# Stepwise Redesign of a Minibinder against a Mycobacterial Anti-Sigma Factor Antagonist

The target was an anti-sigma factor antagonist from Mycobacteriaceae, possibly one domain of the full protein.

Target sequence: MIPQRDDHTLVLQVTGDLDVLTAPTLATHLDIGLTGGPSVLIVDLTEVDFLSSAGISVLVETHRLTERADISLRVVADSPATSRPIRLMNVDEIIDLYPSMDEALRGR

Starting 81-residue minibinder: NRRKANEYLYKYLLRELEELARKMRRRGYSLDEIRKILVEVYKLFSELLKDEGLIDEDFEELAKDAVDEALEYVEKEEANQ

A model of the two together, with the target as the first chain:
Amino acid sequence: MIPQRDDHTLVLQVTGDLDVLTAPTLATHLDIGLTGGPSVLIVDLTEVDFLSSAGISVLVETHRLTERADISLRVVADSPATSRPIRLMNVDEIIDLYPSMDEALRGR
Amino acid sequence: NRRKANEYLYKYLLRELEELARKMRRRGYSLDEIRKILVEVYKLFSELLKDEGLIDEDFEELAKDAVDEALEYVEKEEANQ
């Protein structure tokens, strides 16, 4: 349950590697950010150079949290390092991928 | 068809695991530490995908094999330096 909700978008930009060593930092930022009760969460992977299974696990857990909270999760990923592993694991079946921040902000 | 999909997944996991293991070695992790961490990470990942209905069969055992092979490869690389 979200105690108070406003219609705002939370954007989390990830840079460098998203793997077992860095995923906890992203998870912490997500926990803090979601406490604010956004209506849309955008996770921007544009600057991510390496996305491992640990990073994808964080995205799947985020999907579970946002779905329960009725928050629209949108992921910006359009590179061999990001969208390819996401699609390989069929995670794009439950998470909407956007080729750019502009597209993600529009929600299309 | 299933056999080919498993072979592709294994090769993908192996490449990812070799890169992760090298990175963790550079950060001072022992091979034993790396094995324990990566096996747990992939076990949880596989469980998540199965729980979400994204895969029919978990790949925990496949991942364990890939971790062992990746660590063997990294160990041999270090011995040749």

All structures and binding outcomes below were computed, not measured, and experiments could well show something different.

## 1. Tyr12, Arg35 and Asp51

According to the structural model, tyrosine 12 to histidine, arginine 35 to lysine and aspartate 51 to glutamate together decreased binding to the target by a large margin. The starting design remained the incumbent. On the binder's helix 1, Tyr12 had rested against the target's Pro85, Leu88 and Met89. On helix 2, Asp51 had formed a salt bridge with the target's Arg64, while Arg35 had no steady contact. The model did not settle on a reliable placement for the variant, so its new contacts could not be read. Two of the mutations kept their charge, and the contacts do not show which change mattered.

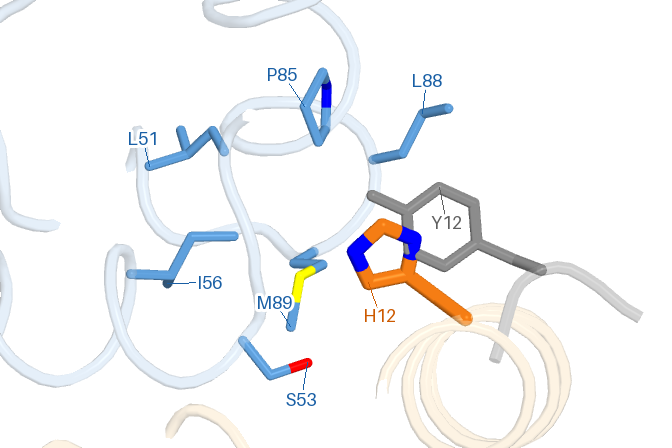
Close-up of tyrosine 12 to histidine, with the old side chain in gray, the new one in orange and the target's Leu51, Ser53, Ile56, Pro85, Leu88 and Met89 in blue. Dashes in these pictures mark polar contacts in a single prediction; the text follows the consensus of the predictions, so the two can differ.

## 2. Leu20

With leucine 20 to asparagine, this binder was predicted to grip the target far better, and the variant became the incumbent. Leu20, on helix 1, had touched the target's Asp19, Phe50 and Ser52. Asn20 instead contacted Val20 of the target and hydrogen-bonded to its backbone. Nearby, the binder's Glu16 gained contact with Ser53, and Lys23 with Asp19 and Phe50. A likely reason is polarity: asparagine can hydrogen-bond to exposed backbone, whereas leucine's side chain cannot.

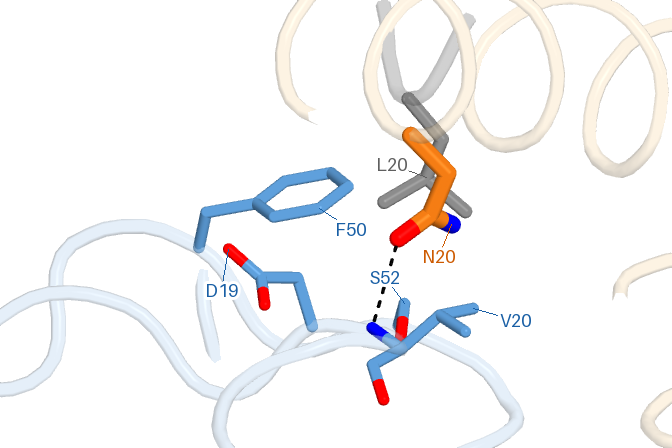
Close-up of leucine 20 to asparagine, with the target's Asp19, Val20, Phe50 and Ser52.

## 3. Glu19, Lys23 and Tyr42

Summary for glutamate 19 to arginine, lysine 23 to glutamate and tyrosine 42 to phenylalanine: a clear predicted setback. The incumbent was kept. On helix 1, Arg19 gained a salt bridge with the target's Asp17 and still touched Phe50. Lys23, however, had bridged both Asp17 and Asp19, and Glu23 retained only a faint contact with Leu21. On helix 2, Phe42 lost Tyr42's contact with Ser53, and Phe45, Leu48 and Leu49 each lost a contact as well. A negative Glu23 probably suited the two target aspartates poorly, though the three mutations were not separated.

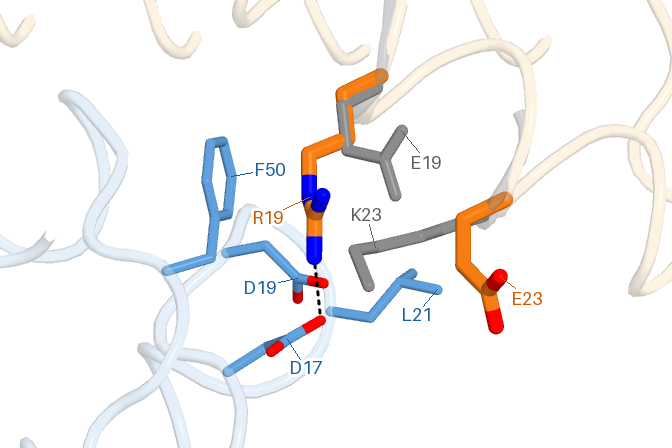
Close-up of lysine 23 to glutamate and glutamate 19 to arginine, with the target's Asp17, Asp19, Leu21 and Phe50.

## 4. Glu19, Lys23 and Leu49

The variant carrying glutamate 19 to arginine, lysine 23 to glutamate and leucine 49 to asparagine was predicted to associate with the target much less readily than the incumbent, which stayed in place. The first two mutations repeated the charge swap of step 3. The third replaced a helix 2 leucine that had lain against the target's Met89. No dependable bound arrangement emerged, so the fate of each contact is unknown. Polar Asn49 may have been a poor partner for Met89, but its effect cannot be separated from that of the charge swap.

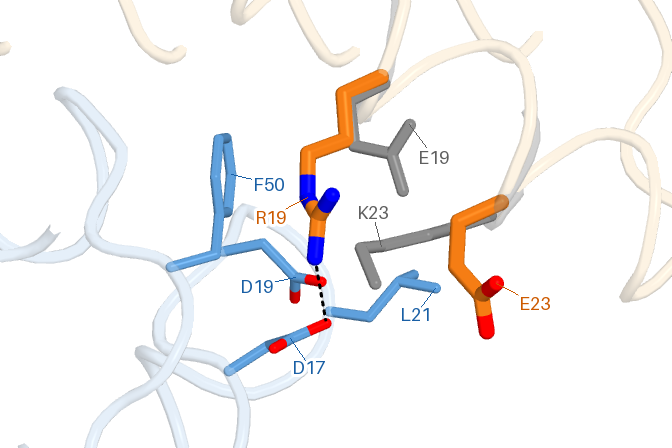
Close-up of lysine 23 to glutamate and glutamate 19 to arginine, with the target's Asp17, Asp19, Leu21 and Phe50.

## 5. Glu19

According to the structural model, glutamate 19 to histidine left binding to the target about unchanged, and the incumbent was retained. Glu19 had touched only the target's Phe50. His19 kept that contact, reached Asp17 and Asp19, and hydrogen-bonded to Asp19. Meanwhile the binder's Lys23 lost its contact with Phe50 and gained one with Leu21. The new polar contact may have been offset by the shift at Lys23.

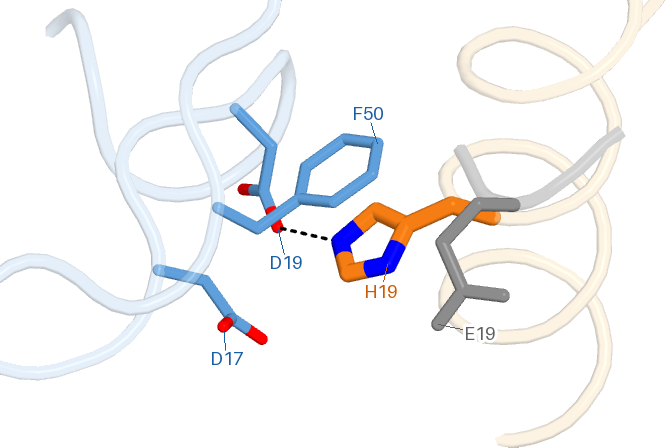
Close-up of glutamate 19 to histidine, with the target's Asp17, Asp19 and Phe50.

## 6. Asn20

With asparagine 20 to arginine, this binder was predicted to grip the target far worse, and the incumbent did not change. Asn20 had supplied the hydrogen bond to the backbone of the target's Val20. The model could not place the arginine variant with confidence, so there were no new contacts to compare. Arginine is also polar, which suggests that its greater length or its charge was the difficulty at this site.

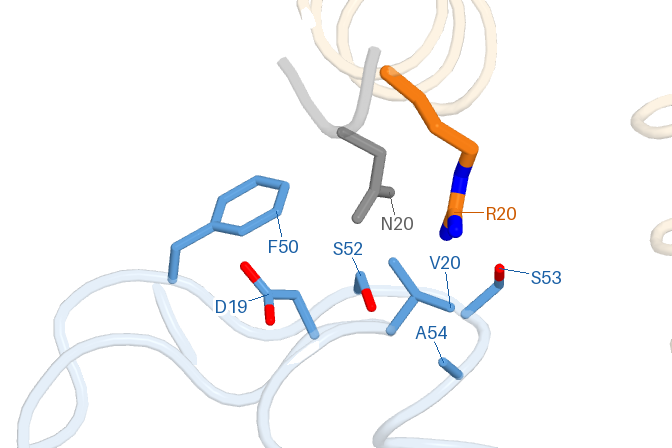
Close-up of asparagine 20 to arginine, with the target's Asp19, Val20, Phe50, Ser52, Ser53 and Ala54.

## 7. Val41

Summary for valine 41 to tryptophan: a large predicted setback, with the incumbent carried forward. Val41, on helix 2, had touched the target's Val20 and Ala54, and Trp41 touched the same two residues. The only listed loss was the neighboring Tyr42's contact with Ser53. Those contacts do not account for so large a drop. Tryptophan's much greater size may have strained a site that valine filled comfortably.

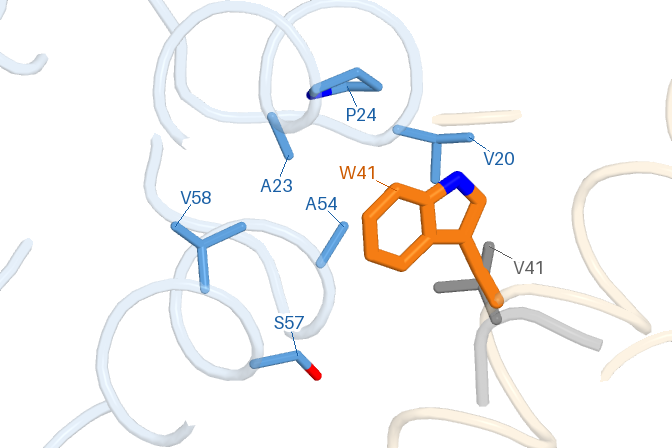
Close-up of valine 41 to tryptophan, with the target's Val20, Ala23, Pro24, Ala54, Ser57 and Val58.

## 8. Asn20

The variant carrying asparagine 20 to isoleucine was predicted to associate with the target much less readily than the incumbent, which stayed in place. Ile20 lost the hydrogen bond to the backbone of Val20 and lay against Phe50 instead. The binder's Lys23 lost its close contacts with Asp19 and Phe50, and Leu38 lost Val20. New contacts from Leu9 to Leu88 and from Phe59 to Met89 did not compensate. As with the original leucine, a nonpolar side chain here could not make the hydrogen bond, which probably contributed.

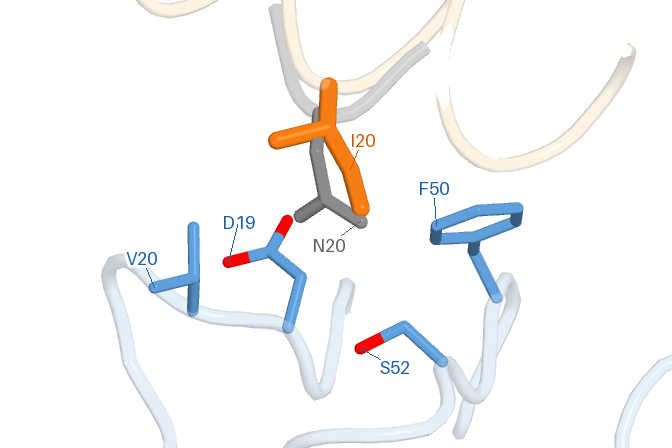
Close-up of asparagine 20 to isoleucine, with the target's Asp19, Val20, Phe50 and Ser52.

## 9. Glu52

According to the structural model, glutamate 52 to arginine clearly decreased binding to the target, so the incumbent was kept. Glu52, near the end of helix 2, had formed a salt bridge with the target's Arg64 and touched Ile94. Arg52 instead bridged to Glu67 and hydrogen-bonded to His63. The binder's Leu48 lost contact with Glu61 and Arg64, and Leu49 lost Met89. Placing a positive charge near Arg64 was probably unfavorable, even with a new acidic partner.

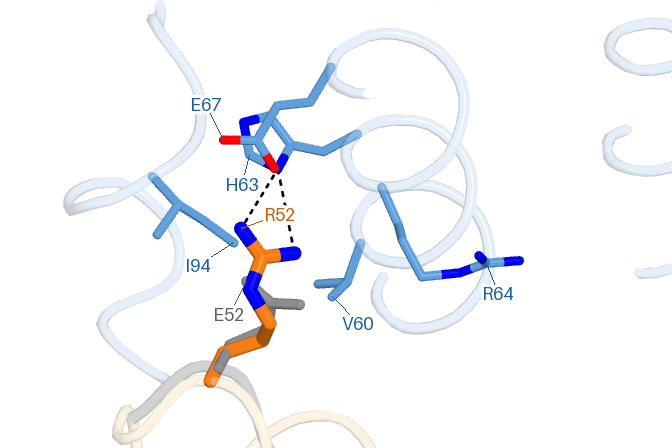
Close-up of glutamate 52 to arginine, with the target's Val60, His63, Arg64, Glu67 and Ile94.

## 10. Leu9, Tyr12 and Leu44

With leucine 9 to glutamine, tyrosine 12 to histidine and leucine 44 to histidine, this binder was predicted to grip the target better, and the variant became the incumbent. On helix 1, Gln9 kept Leu9's contact with Met89, added Leu88 and hydrogen-bonded to the backbone of Leu88. His12 kept Pro85 and Leu88 but gave up Met89, which the binder's Leu13 and Phe59 now touched. On helix 2, Leu44 had no steady contact, whereas His44 hydrogen-bonded to Glu61. Leu49 moved from Met89 to Val91. The added polar contacts may explain the gain, but no single mutation can be credited. His12 had also appeared in step 1, with different companions and Leu20 still present.

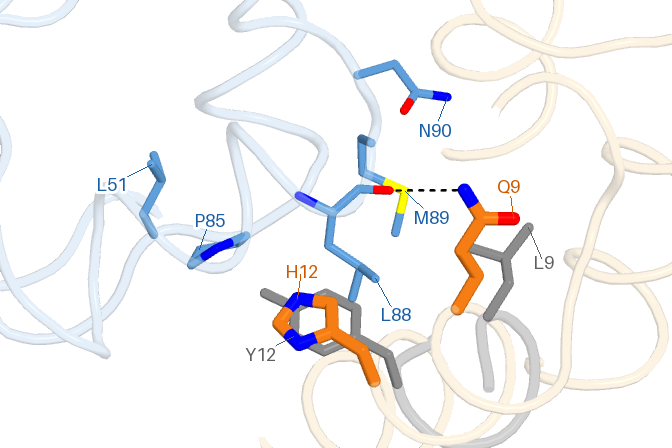
Close-up of tyrosine 12 to histidine and leucine 9 to glutamine, with the target's Leu51, Pro85, Leu88, Met89 and Asn90.

## 11. Tyr42, Leu49 and Leu54

Summary for tyrosine 42 to phenylalanine, leucine 49 to proline and leucine 54 to alanine: a large predicted setback, leaving the incumbent unchanged. Tyr42 had touched Ser53, and Leu49 had touched Val91. Leu54, in the loop after helix 2, had contacted Asn90, Val91, Glu93 and Ile94, while its own backbone hydrogen-bonded to Asn90. The model gave no trustworthy pose for the variant. Proline tends to disrupt helices, so Pro49 may have been damaging, but the smaller Ala54 could also have contributed.

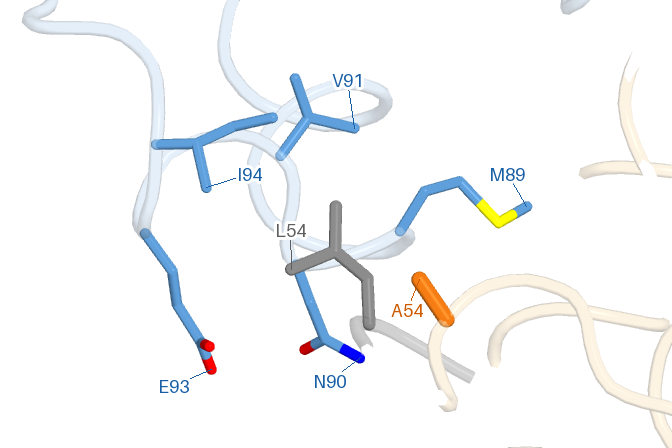
Close-up of leucine 54 to alanine, the variant laid onto the earlier design's pose, with the target's Met89, Asn90, Val91, Glu93 and Ile94.

## 12. Glu16, Lys23 and Leu49

The variant carrying glutamate 16 to alanine, lysine 23 to tryptophan and leucine 49 to valine was predicted to associate with the target much less readily than the incumbent, which was retained. On helix 1, Glu16 had hydrogen-bonded to Ser53, both side chain and backbone, and Lys23 had bridged Asp17 and Asp19. Again, no bound pose was predicted with confidence. Neither alanine nor tryptophan can replace those charged interactions, a likely factor, although the share of each mutation is unknown.

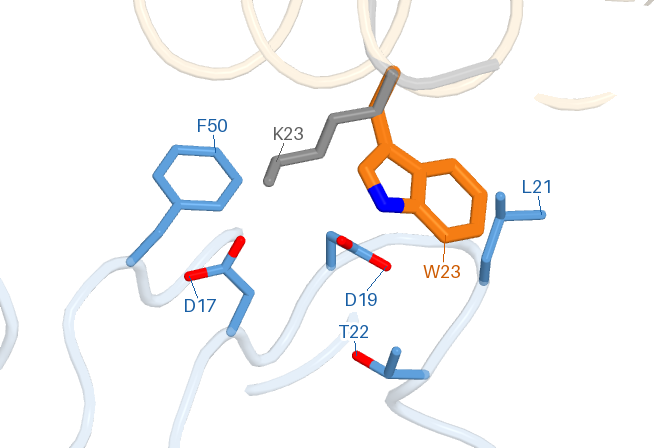
Close-up of lysine 23 to tryptophan, the variant laid onto the earlier design's pose, with the target's Asp17, Asp19, Leu21, Thr22 and Phe50.

## 13. Tyr8, Arg27 and Tyr42

According to the structural model, tyrosine 8 to leucine, arginine 27 to lysine and tyrosine 42 to tryptophan together left binding to the target about unchanged, and the incumbent stayed. On helix 1, residue 8 had only marginal contact with Leu88, and residue 27 with Leu21, both before and after. Trp42 lost Tyr42's contact with Ser53. Contact with Met89 passed from the binder's Phe59 to His12. The mutated side chains had made few contacts to begin with, which may be why little changed.

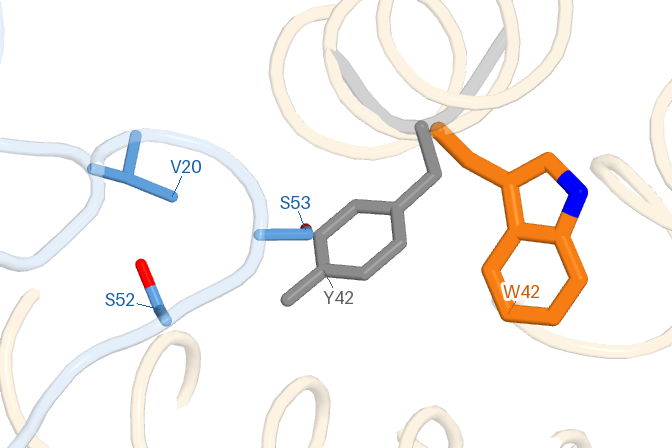
Close-up of tyrosine 42 to tryptophan, with the target's Val20, Ser52 and Ser53.

## 14. Arg3, Tyr29 and Phe45

With arginine 3 to tyrosine, tyrosine 29 to threonine and phenylalanine 45 to asparagine, this binder was predicted to grip the target far worse, and the incumbent was kept. Residue 3 had no steady contact in either form. Thr29, in the loop between helices 1 and 2, lost Tyr29's contact with Leu21. On helix 2, Asn45 hydrogen-bonded to Ser57 and to the backbone of Ser53, but Phe45's contacts with Ile56 and Met89 disappeared. Leu13 and Lys23 also lost contacts. Replacing large aromatic side chains with small polar ones probably cost nonpolar contact, at position 45, position 29 or both.

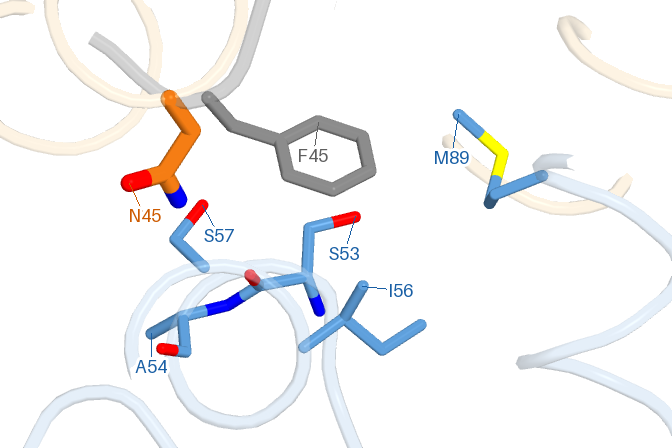
Close-up of phenylalanine 45 to asparagine, with the target's Ser53, Ala54, Ile56, Ser57 and Met89.

## 15. Val41

Summary for valine 41 to tryptophan, now tested in the step 10 design: a clear predicted setback, and the incumbent remained. Trp41 kept Val20 and Ala54 and added Pro24, while the binder's Met24 gained Val20. Lys23, however, lost its salt bridge with Asp19. As in step 7, extra aromatic surface brought no predicted benefit, which is consistent with tryptophan being too bulky here.

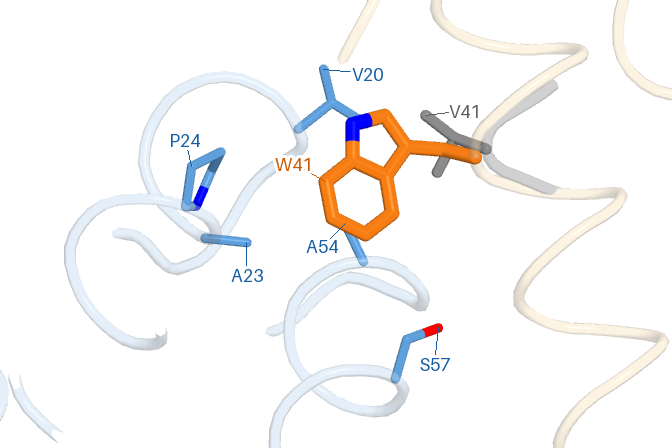
Close-up of valine 41 to tryptophan, with the target's Val20, Ala23, Pro24, Ala54 and Ser57.

## 16. Glu16

The variant carrying glutamate 16 to aspartate was predicted to associate with the target about as readily as the incumbent, which was not replaced. Asp16 kept the hydrogen bonds to Ser53's side chain and backbone and added one to Ser52, but lost contact with Phe50. The binder's Asn20 and Tyr42 also gained hydrogen bonds to Ser52. Both acids carry the same negative charge, which probably explains why the shorter one served equally well.

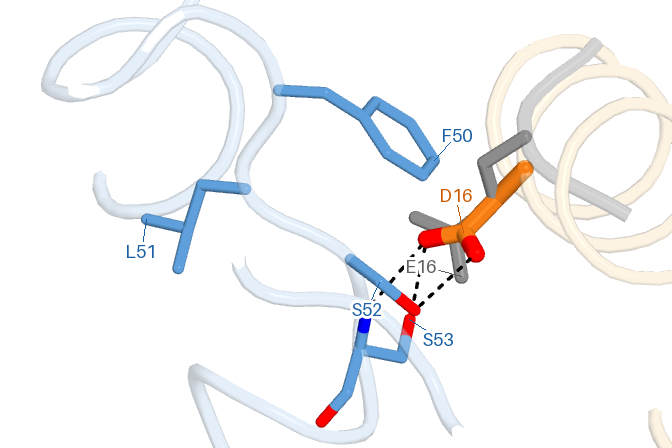
Close-up of glutamate 16 to aspartate, with the target's Phe50, Leu51, Ser52 and Ser53.

## 17. Leu54

According to the structural model, leucine 54 to tyrosine decreased binding to the target by a large margin, so the incumbent was kept. Tyr54 still touched Glu93 and Ile94 but lost Asn90 and Val91, along with the hydrogen bond from residue 54's backbone to Asn90. The binder's Phe59 also lost Met89. Tyrosine's larger ring probably did not fit where leucine had.

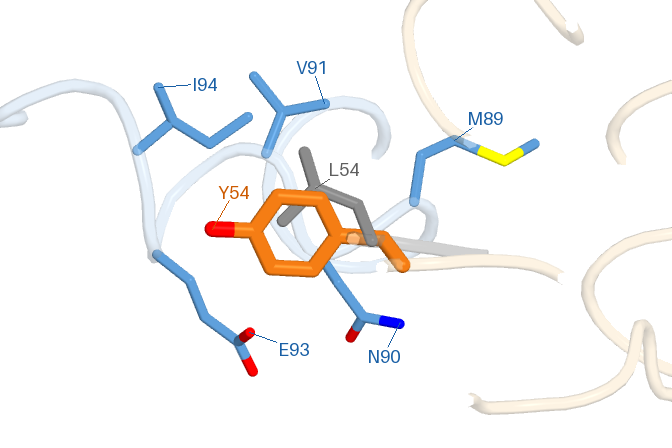
Close-up of leucine 54 to tyrosine, with the target's Met89, Asn90, Val91, Glu93 and Ile94.

## 18. Glu16

With glutamate 16 to alanine, this binder was predicted to grip the target clearly worse, and the incumbent stayed. Ala16 still touched Phe50 but lost every hydrogen bond to Ser53. Asn20 gained a hydrogen bond to Ser52, and Met24 gained Val20, while Lys23 lost its close contact with Asp19. The loss of the acidic group is the likeliest reason, since aspartate had held up in step 16.

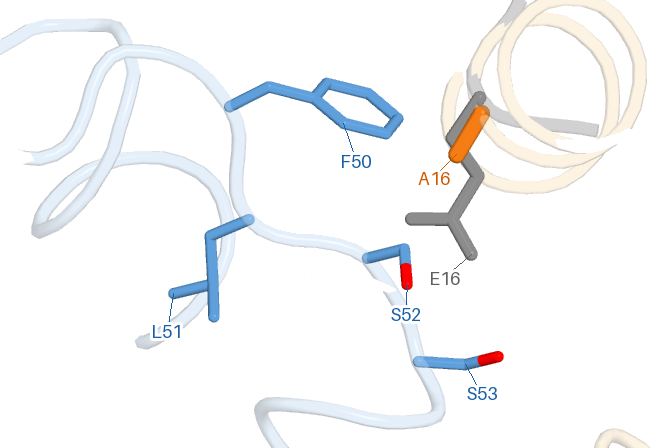
Close-up of glutamate 16 to alanine, with the target's Phe50, Leu51, Ser52 and Ser53.

## 19. Asn20, Met24 and Leu54

Summary for asparagine 20 to tyrosine, methionine 24 to glutamine and leucine 54 to valine: a large predicted setback. The mutations affected the hydrogen bond to Val20's backbone, a contact with Leu21 and the loop contacts around Asn90. The model found no convincing pose, so the individual losses could not be traced. Tyrosine's bulk at position 20 may have contributed, but the mutations were not separated.

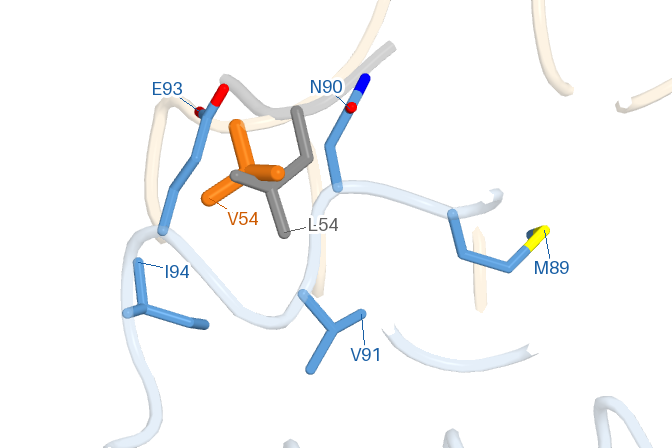
Close-up of leucine 54 to valine, with the target's Met89, Asn90, Val91, Glu93 and Ile94.

## Final design and what the target favors

The best design overall was the step 10 variant, which combined asparagine 20 with glutamine 9, histidine 12 and histidine 44. It was predicted to bind far better than the starting design.

Final binder sequence: NRRKANEYQYKHLLRELEENARKMRRRGYSLDEIRKILVEVYKHFSELLKDEGLIDEDFEELAKDAVDEALEYVEKEEANQ

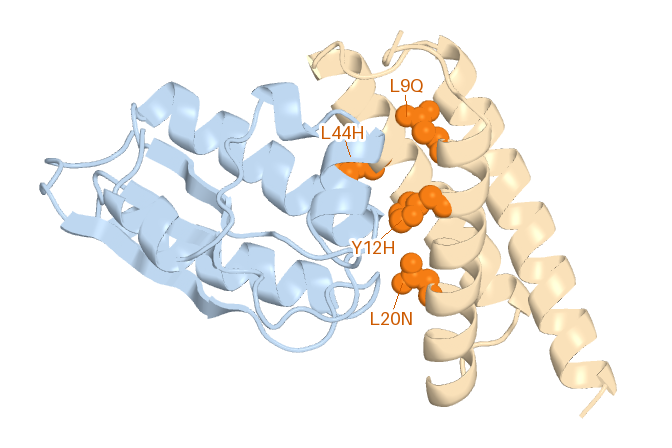
The whole final complex, with the target in pale blue, the binder in pale orange and the side chains that differ from the start as orange spheres.

The predictions favor a small polar side chain at position 20: asparagine reached the backbone of the target's Val20, while leucine, isoleucine and arginine all fared far worse. Position 16 favors an acid, glutamate or aspartate, to hydrogen-bond with Ser53. Position 23 appears to favor lysine, facing Asp17 and Asp19, although its replacements were only tested alongside other mutations. Position 52 favors glutamate opposite Arg64 over arginine.

Among nonpolar positions, 41 favors compact valine over tryptophan, and 54 favors leucine over tyrosine beside Asn90 and Val91. Phenylalanine 45 probably matters for its contact with Ile56 and Met89, but asparagine there was never tested alone. Position 19 tolerated histidine. Glutamine 9, histidine 12 and histidine 44 are supported only as a group.

Overall, the predictions favor matching the target's charges and exposed backbone with well-sized polar groups, and keeping the nonpolar contacts compact. They advise against acidic side chains facing Asp17 and Asp19, a positive charge near Arg64, and added bulk at positions 41 and 54.